User: What surface does the nanobody cover on this helix-hairpin-helix protein from Actinomycetes? The sequences follow, and the target's may be just one domain.

Target: MGTTGLAGPAPSRLTQRTGTDRTELPDRLGKPALRALAQAGISDLDAVAGHSRTELSALHGVGPRAIGILAELLAADGRDFRS

Starting nanobody: QVQLQESGGGLVQAGGSLRLSCAAAGRTSSIRAIGWFRQAPGKEREFVGTMMWDDGTTYYADSVKGRFIISRDNAKNTVYLQMNSLKPEDTAVYYCAASLKGRIPGSRWAYWGQGTQVTVSS

Structure prediction before any mutation:
């Protein structure tokens, strides 16, 4: 579940495929962003979804490019930053 | 509950255009986003793009950026997928899906339409 690859007619429950959503963050975020996120305890997409755009933008090393990539990853999973 | 119905599929020549519609009904105020997906024969379903329901922000898969445009008629609960510069590789069954606001454990794209066939001939 989780990401694309949902089979057939949802509504799959628990999850759905998706069990835990522990999608690892992709290397294309760049080492500075990945390091900053890891130092803040953010190592997967679930953790990213637990923070607001403003909070993540404030991390040294997480710039607009990194935020844009995170937004794309969340959106593809039907999610958004915390409001 | 949300119900989704796709329409607008058909046969089109390469280089052509086609517009799909996704009509949403039911508790549409609970929708976070409408997503478009496609599945070609023998392949896994892939993400095409999405529109956030409240602010209209769109995101697209790299394979369709610049060619596909998602829009919404605010007076209707209908989201459109305008597909331009179509290629044979775009041939697939296209689905719309909805994600919901609030916490729904393990369910990101909770509601799905039944799909509409798009065939692009060379």
């Amino acid at each position: 579940m989780g990401t694309t690859g949902l089979a057939g007619p949802a509504p799959s429950r628990l999850t759905q495929r998706t069990g835990t959503d522990r999608t690892e963050l992709p290397d294309r975020l760049g080492k500075p962003a990945l390091r900053a996120l890891a130092q803040a305890g953010i190592s997967d997409l679930d953790a990213v979804a637990g923070h607001s755009r403003t909070e993540l933008s404030a991390l040294h090393g997480v710039g607009p490019r990194a935020i844009g990539i995170l937004a794309e990853l969340l959106a593809a999973d039907g999610r958004d930053f915390r409001s | 509950q949300v119900q989704l119905q796709e329409s607008g599929g058909g046969l089109v020549q390469a280089g052509g255009s086609l517009r799909l519609s996704c009509a949403a009904a039911g508790r549409t105020s609970s929708i976070r986003a409408i997503g478009w997906f496609r599945q070609a024969p023998g392949k896994e379903r892939e993400f095409v793009g999405t529109m956030m329901w409240d602010d209209g922000t769109t995101y697209y898969a790299d394979s369709v950026k610049g060619r596909f445009i998602i829009s919404r008629d605010n007076a209707k609960n209908t989201v459109y997928l305008q597909m331009n510069s179509l290629k044979p590789e775009d041939t697939a069954v296209y689905y719309c899906a909805a994600s919901l606001k609030g916490r729904i454990p393990g369910s990101r794209w909770a509601y799905w339409g039944q799909g509409t066939q798009v065939t692009v001939s060379s």

Model: Mainly the end of a target helix, with Ala71, Glu72, Ala75, Ala76 and Asp77, and the following loop of Gly78, Arg79 and Asp80. Numbering runs sequentially along each chain, without an antibody scheme. Every structure and outcome here is computed, and none comes from a binding measurement. Each candidate makes one substitution in the parent, the best design so far.

User: What does R32D do in CDR1?

Model: It ranks far worse, so the starting design remains the parent. Binder Arg32 lies against target Arg79, and with aspartate the complex has no reliable predicted arrangement. An opposite charge might look attractive here, but the long arginine side chain apparently supplies something aspartate cannot.

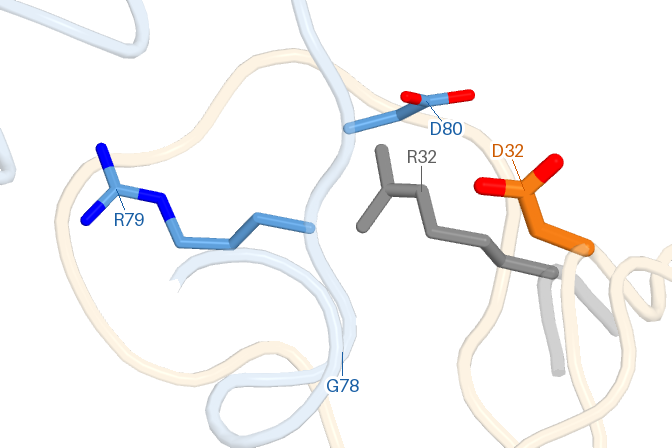
R32D near target Gly78, Arg79 and Asp80, with the old side chain gray, the new one orange and target residues blue. The close-ups each come from a single predicted structure, whose polar contacts are dashed; only those that persist from model to model count as bonds in the text.

User: And M52F, in CDR2?

Model: This candidate ranks better and becomes the parent. Binder Met52 touches target Asp80; phenylalanine keeps that contact and also reaches Ala75 as the binder shifts. A broad, nonpolar ring plausibly suits the small methyl side chain of that alanine.

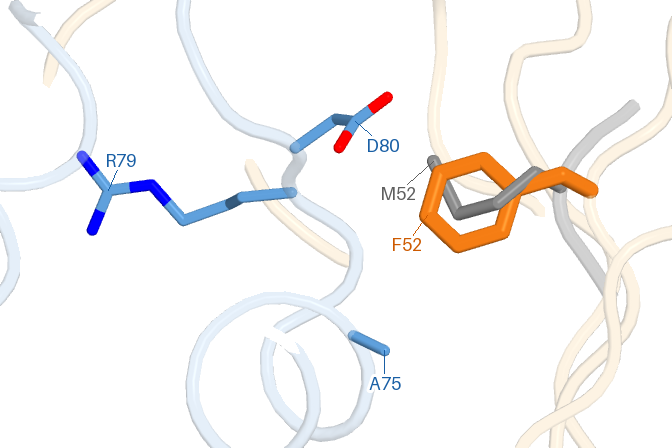
M52F with target Ala75, Arg79 and Asp80.

User: What happens with W109N in CDR3?

Model: It is predicted to impair binding severely. Binder Trp109 hydrogen bonds to the backbone of target Ala76 and rests against Ala76, Asp77 and Gly78. With asparagine, the binder's placement becomes uncertain. Asparagine can donate a hydrogen bond, but probably lacks the reach and area to cover the helix end.

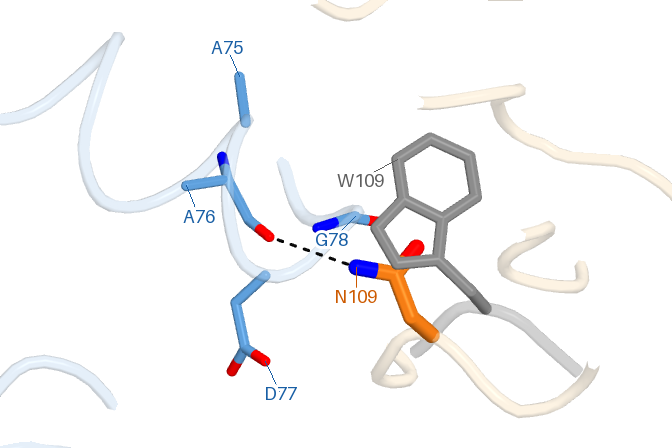
W109N with target Ala75, Ala76, Asp77 and Gly78.

User: What about W109L?

Model: Leucine ranks far worse than the parent's tryptophan, again with no dependable docking. It is hydrophobic but has neither the flat ring nor the NH that can bond to target Ala76, so nonpolar character alone seems insufficient.

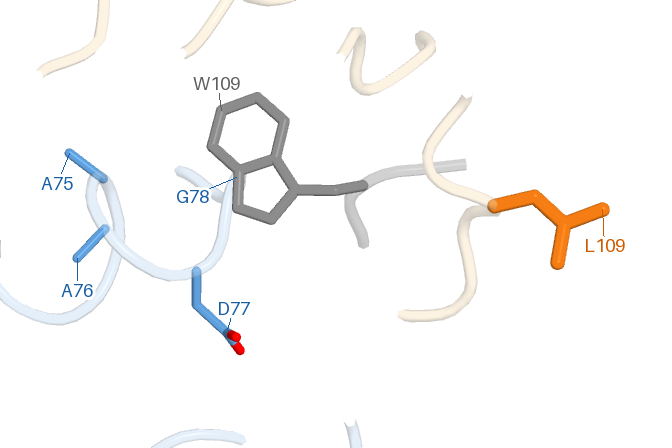
W109L, laid onto the parent's pose, with target Ala75 through Gly78.

User: How does A33Q fare in CDR1?

Model: It is predicted to improve binding, and joins Phe52 in the new parent. Binder Ala33 makes no lasting target contact. In an adjusted pose, glutamine touches target Ala75 and Gly78 and hydrogen bonds to the backbones of Gly78 and Arg79. Its length and amide tip appear well matched to this loop's exposed main chain.

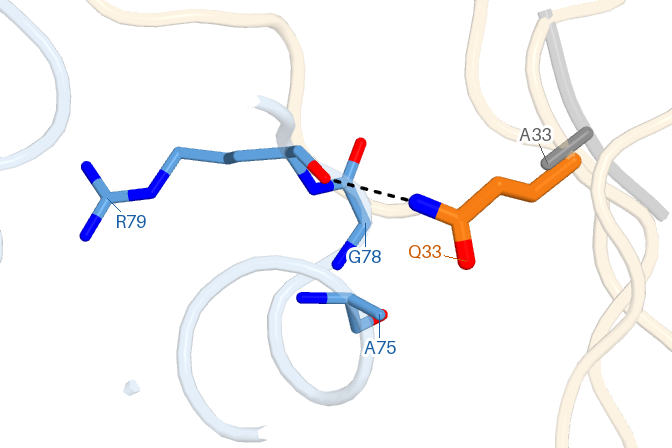
A33Q with target Ala75, Gly78 and Arg79.

User: Does S107A in CDR3 change anything?

Model: The ranking is about level, and the parent keeps its serine. Binder Ser107 only grazes target Gly78 and Arg79, while alanine has no persistent contact. The pose moves and binder Gln33 gains a hydrogen bond to the backbone of target Ala75, without a net benefit. The serine hydroxyl looks dispensable.

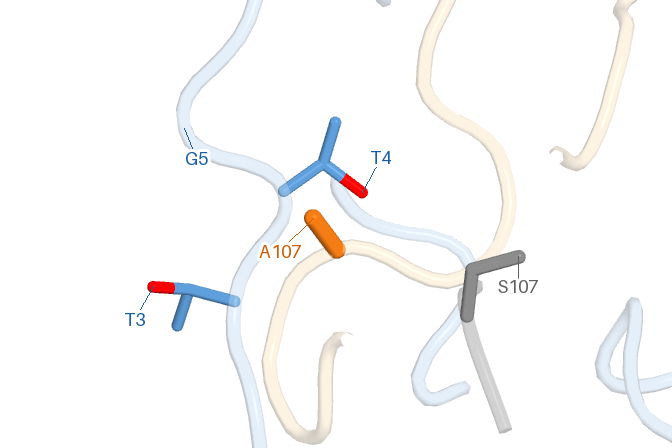
S107A, with the old binder laid onto the new pose, near target Thr3, Thr4 and Gly5.

User: What does W109R give?

Model: A far worse ranking. The tryptophan's contacts with target Ala76, Asp77 and Gly78 give way to a complex that cannot be placed with confidence. Arginine is long, donates hydrogen bonds and could in principle pair with Asp77. Together with asparagine and leucine, it suggests that the site needs the broad, rigid indole ring.

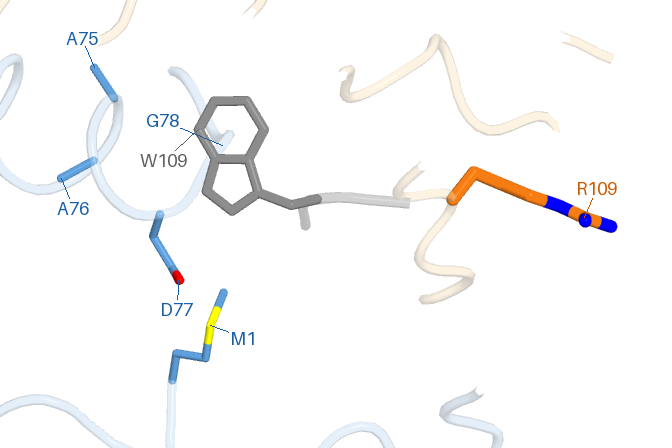
W109R, laid onto the parent's pose, with target Met1 and Ala75 through Gly78.

User: And G106I, also in CDR3?

Model: The predicted binding is much poorer. Binder Gly106 just brushes target Arg79, and isoleucine finds no stable partner. As the binder moves, its Arg32 loses contact with target Arg79, and its Gln33 no longer rests against Ala75. Glycine may permit a loop shape that a branched side chain disfavors, with the cost felt elsewhere in the interface.

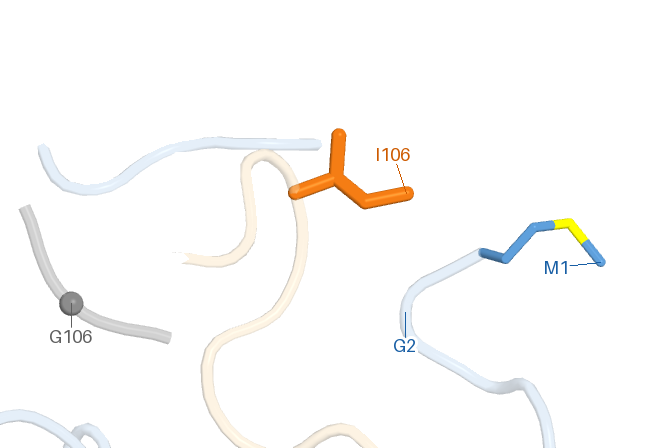
G106I, with the old binder laid onto the new pose, near target Met1 and Gly2.

User: What comes of R108D in the same loop?

Model: That candidate ranks far below the parent. Binder Arg108 forms salt bridges with target Asp46 and Asp77 and lies against Arg79, despite their like charges. Aspartate holds no steady contact, and the pose changes. It is short and may be repelled by those target aspartates, though this substitution cannot separate length from charge.

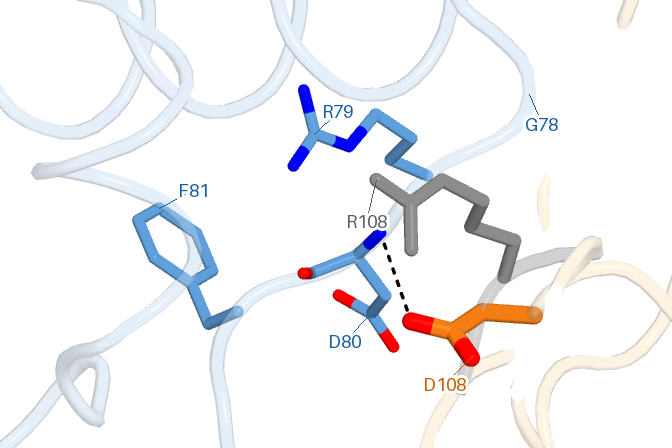
R108D, with the old binder laid onto the new pose, near target Gly78, Arg79, Asp80 and Phe81.

User: How about S99P, early in CDR3?

Model: It ranks worse. Binder Ser99 touches target Gly78 and hydrogen bonds to its backbone; proline keeps only the touch. In the shifted pose, binder Gln33 loses its bond to Gly78 and its packing against Ala75, and binder Arg32 parts from target Arg79.

New hydrogen bonds form, from binder Gln33 to the backbone of target Ala75 and from binder Gly106's backbone to target Asp46 and Arg79. They apparently do not make up for the disruption around Gly78.

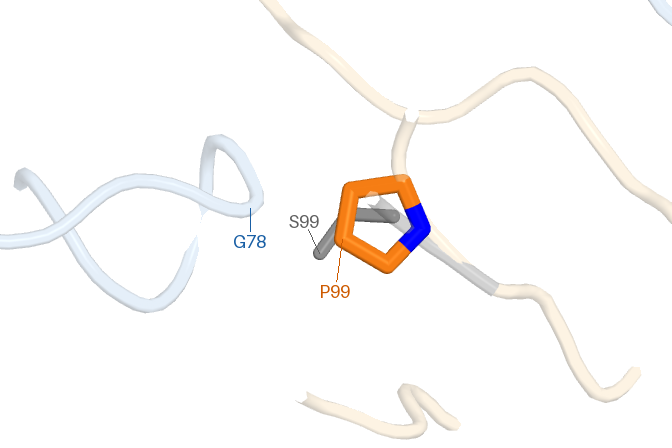
S99P with target Gly78.

User: Back in CDR1, what does Q33L do?

Model: Leucine is predicted to impair binding, so Gln33 stays. It sits against target Ala75, Gly78 and Arg79, but cannot make glutamine's hydrogen bonds to the loop backbone. The accompanying shift also brings binder Asp62 near the like charge of target Glu72. The comparison suggests that glutamine's amide matters beyond filling space.

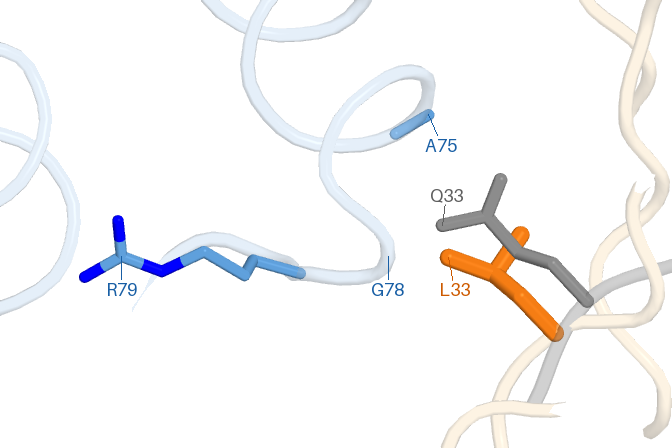
Q33L with target Ala75, Gly78 and Arg79.

User: What is the effect of I104V in CDR3?

Model: It ranks about the same, leaving the parent in place. Neither side chain has a lasting target contact. The pose shifts, and binder Gln33 bonds to the backbone of target Ala75, binder Tyr95 meets target Pro9, and binder Arg108 pairs with target Asp21. Extra contacts in a model need not bring a better ranking.

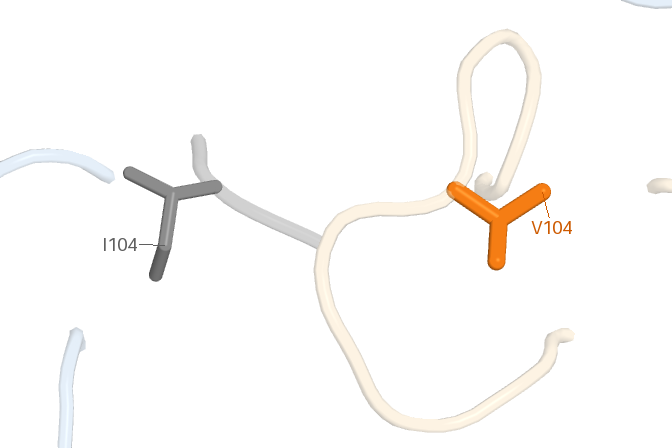
I104V, with the old binder laid onto the new pose and no target residue close enough to draw.

User: And R32I?

Model: Predicted binding suffers greatly. In the current parent, binder Arg32 both lies along target Arg79 and hydrogen bonds to the backbone of Gly78. With isoleucine, no trustworthy pose emerges. Since aspartate also ranks far worse, the position seems to need arginine's reach and hydrogen-bonding tip.

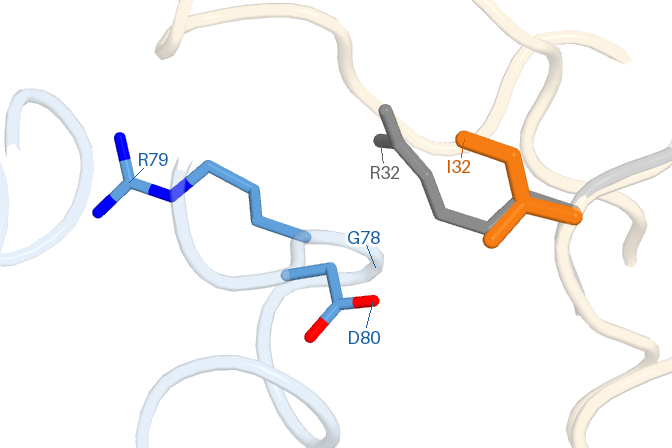
R32I, laid onto the parent's pose, with target Gly78, Arg79 and Asp80.

User: What does F52H do in CDR2?

Model: Histidine ranks far worse. Binder Phe52 spans target Ala75 and Asp80, whereas histidine keeps only Asp80 as the binder moves. Its smaller, more polar ring probably covers the alanine poorly, although the contacts do not account for so large a drop.

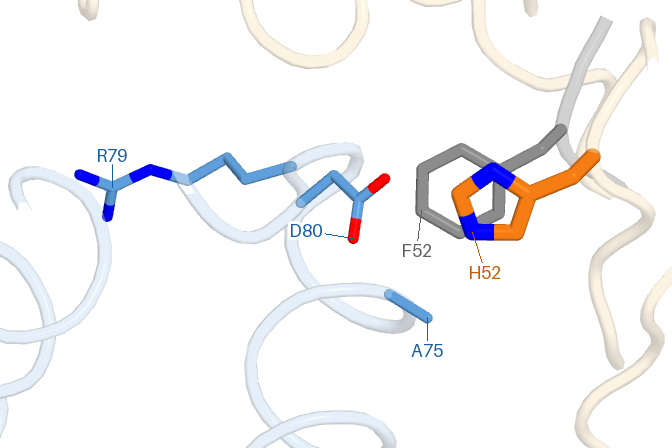
F52H with target Ala75, Arg79 and Asp80.

User: And F52K at that position?

Model: Lysine ranks worse than the parent's phenylalanine. In a shifted pose it forms a salt bridge with target Asp80, but gives up the ring's packing against Ala75 and Asp80. An exposed charge pair competes with water, which may be why it does not replace the nonpolar contact.

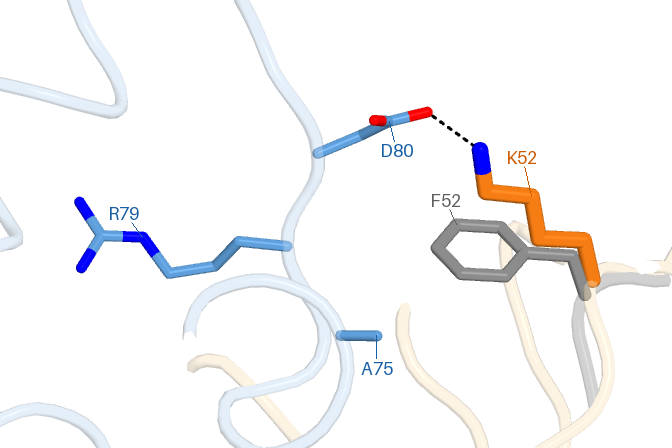
F52K with target Ala75, Arg79 and Asp80.

User: How does R108Q compare?

Model: The ranking hardly changes, and Arg108 is retained. Glutamine gives up the salt bridges to target Asp46 and Asp77, but lies against Gly78 and Arg79 in an altered pose and removes the like-charge pairing with Arg79. Those salt bridges therefore look replaceable. The drop with R108D more likely reflects aspartate's negative charge or short reach.

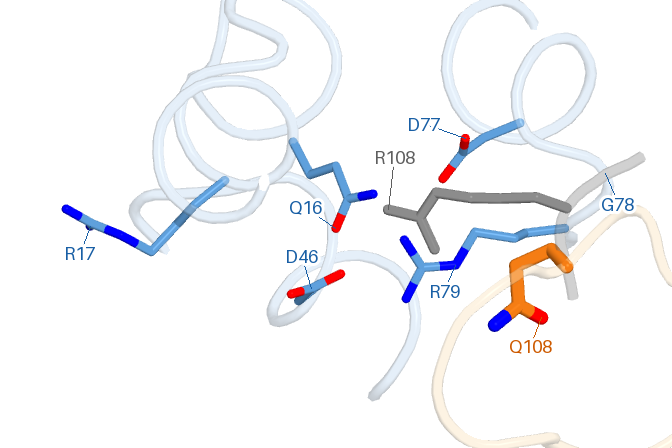
R108Q with target Gln16, Arg17, Asp46, Asp77, Gly78 and Arg79.

User: What about Y111D, at the end of CDR3?

Model: Predicted binding is essentially unchanged, so the parent stands. Neither tyrosine nor aspartate engages the target consistently from this binder position, which probably explains why such a different side chain is tolerated.

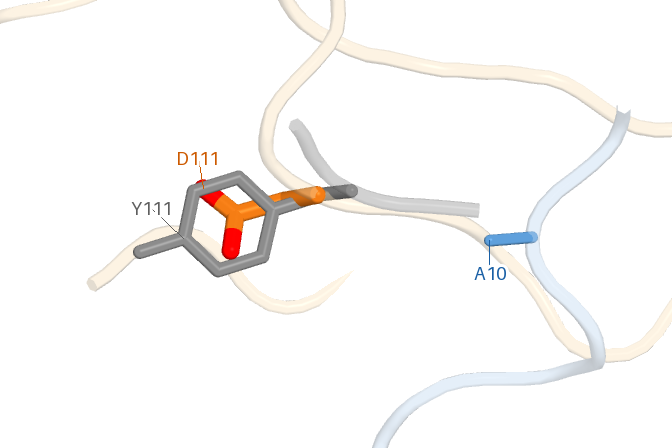
Y111D near target Ala10.

User: What happens with Y59V in CDR2?

Model: It is predicted to impair binding sharply. Binder Tyr59 lies across target Ala71, Glu72 and Ala75. Valine still touches Glu72 and Ala75, but loses Ala71, and the pose moves. The larger flat ring likely covers this helix face in a way a short branched side chain cannot.

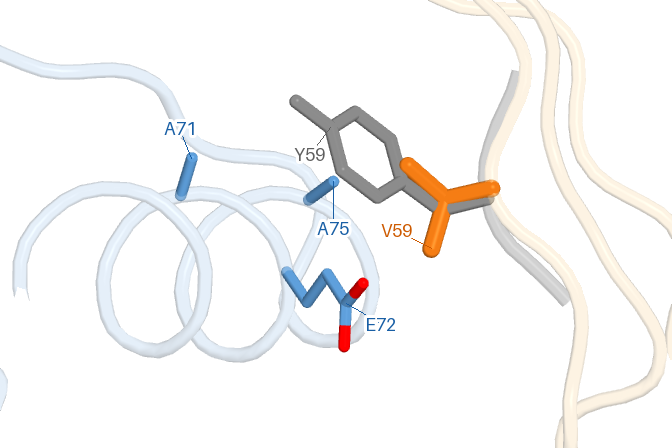
Y59V with target Ala71, Glu72 and Ala75.

User: And F52D?

Model: This substitution ranks far worse. In place of the ring's contacts with target Ala75 and Asp80, there is no convincing model of the complex. Aspartate removes the nonpolar surface and would put a negative charge near Asp80, both plausible reasons.

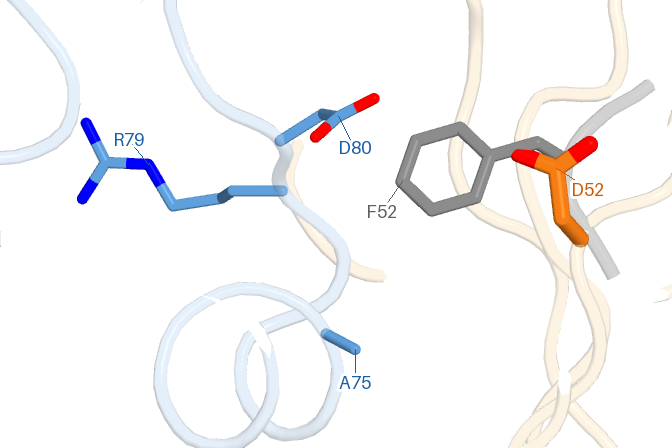
F52D with target Ala75, Arg79 and Asp80.

User: Which design is best overall?

Model: The one carrying M52F and A33Q, which ranks far better than the start and has a confidently predicted interface.

Its sequence: QVQLQESGGGLVQAGGSLRLSCAAAGRTSSIRQIGWFRQAPGKEREFVGTMFWDDGTTYYADSVKGRFIISRDNAKNTVYLQMNSLKPEDTAVYYCAASLKGRIPGSRWAYWGQGTQVTVSS

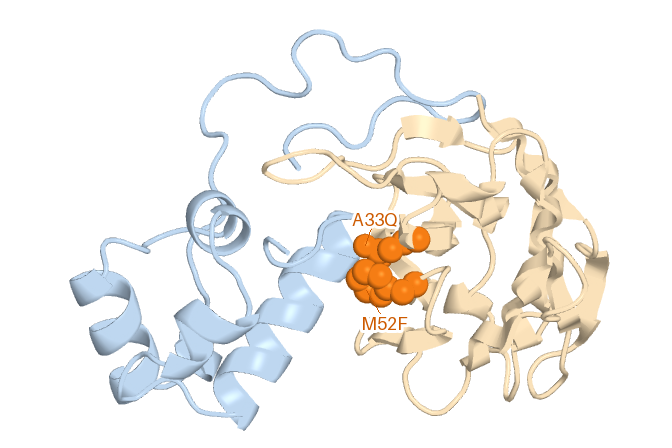
The whole final complex, with the target pale blue, the binder pale orange and the side chains that differ from the start as orange spheres.

User: So what does this target want from a binder?

Model: The predictions favor broad rings over the alanine-rich helix end: binder Tyr59 across target Ala71, Glu72 and Ala75, Phe52 between Ala75 and Asp80, and Trp109 over Ala76 through Gly78, bonding to Ala76's backbone. For the target loop's backbone at Gly78 and Arg79, they favor hydrogen-bonding side chains, supplied by binder Arg32, Gln33 and Ser99.

Binder Gly106 is best left small, and position 108 accepts arginine or glutamine. Positions 104, 107 and 111 tolerate the substitutions tried. Other modelled contacts are untested: binder Phe47 and Thr50 against the helix, Lys65 paired with target Glu72, and Arg45, Tyr95 and Trp112 along the target's N-terminal loop.

The predictions argue against aspartate at binder positions 32, 52 and 108, against exchanging the interface rings for smaller or charged side chains, and against giving up hydrogen bonds to the target loop for nonpolar contact alone.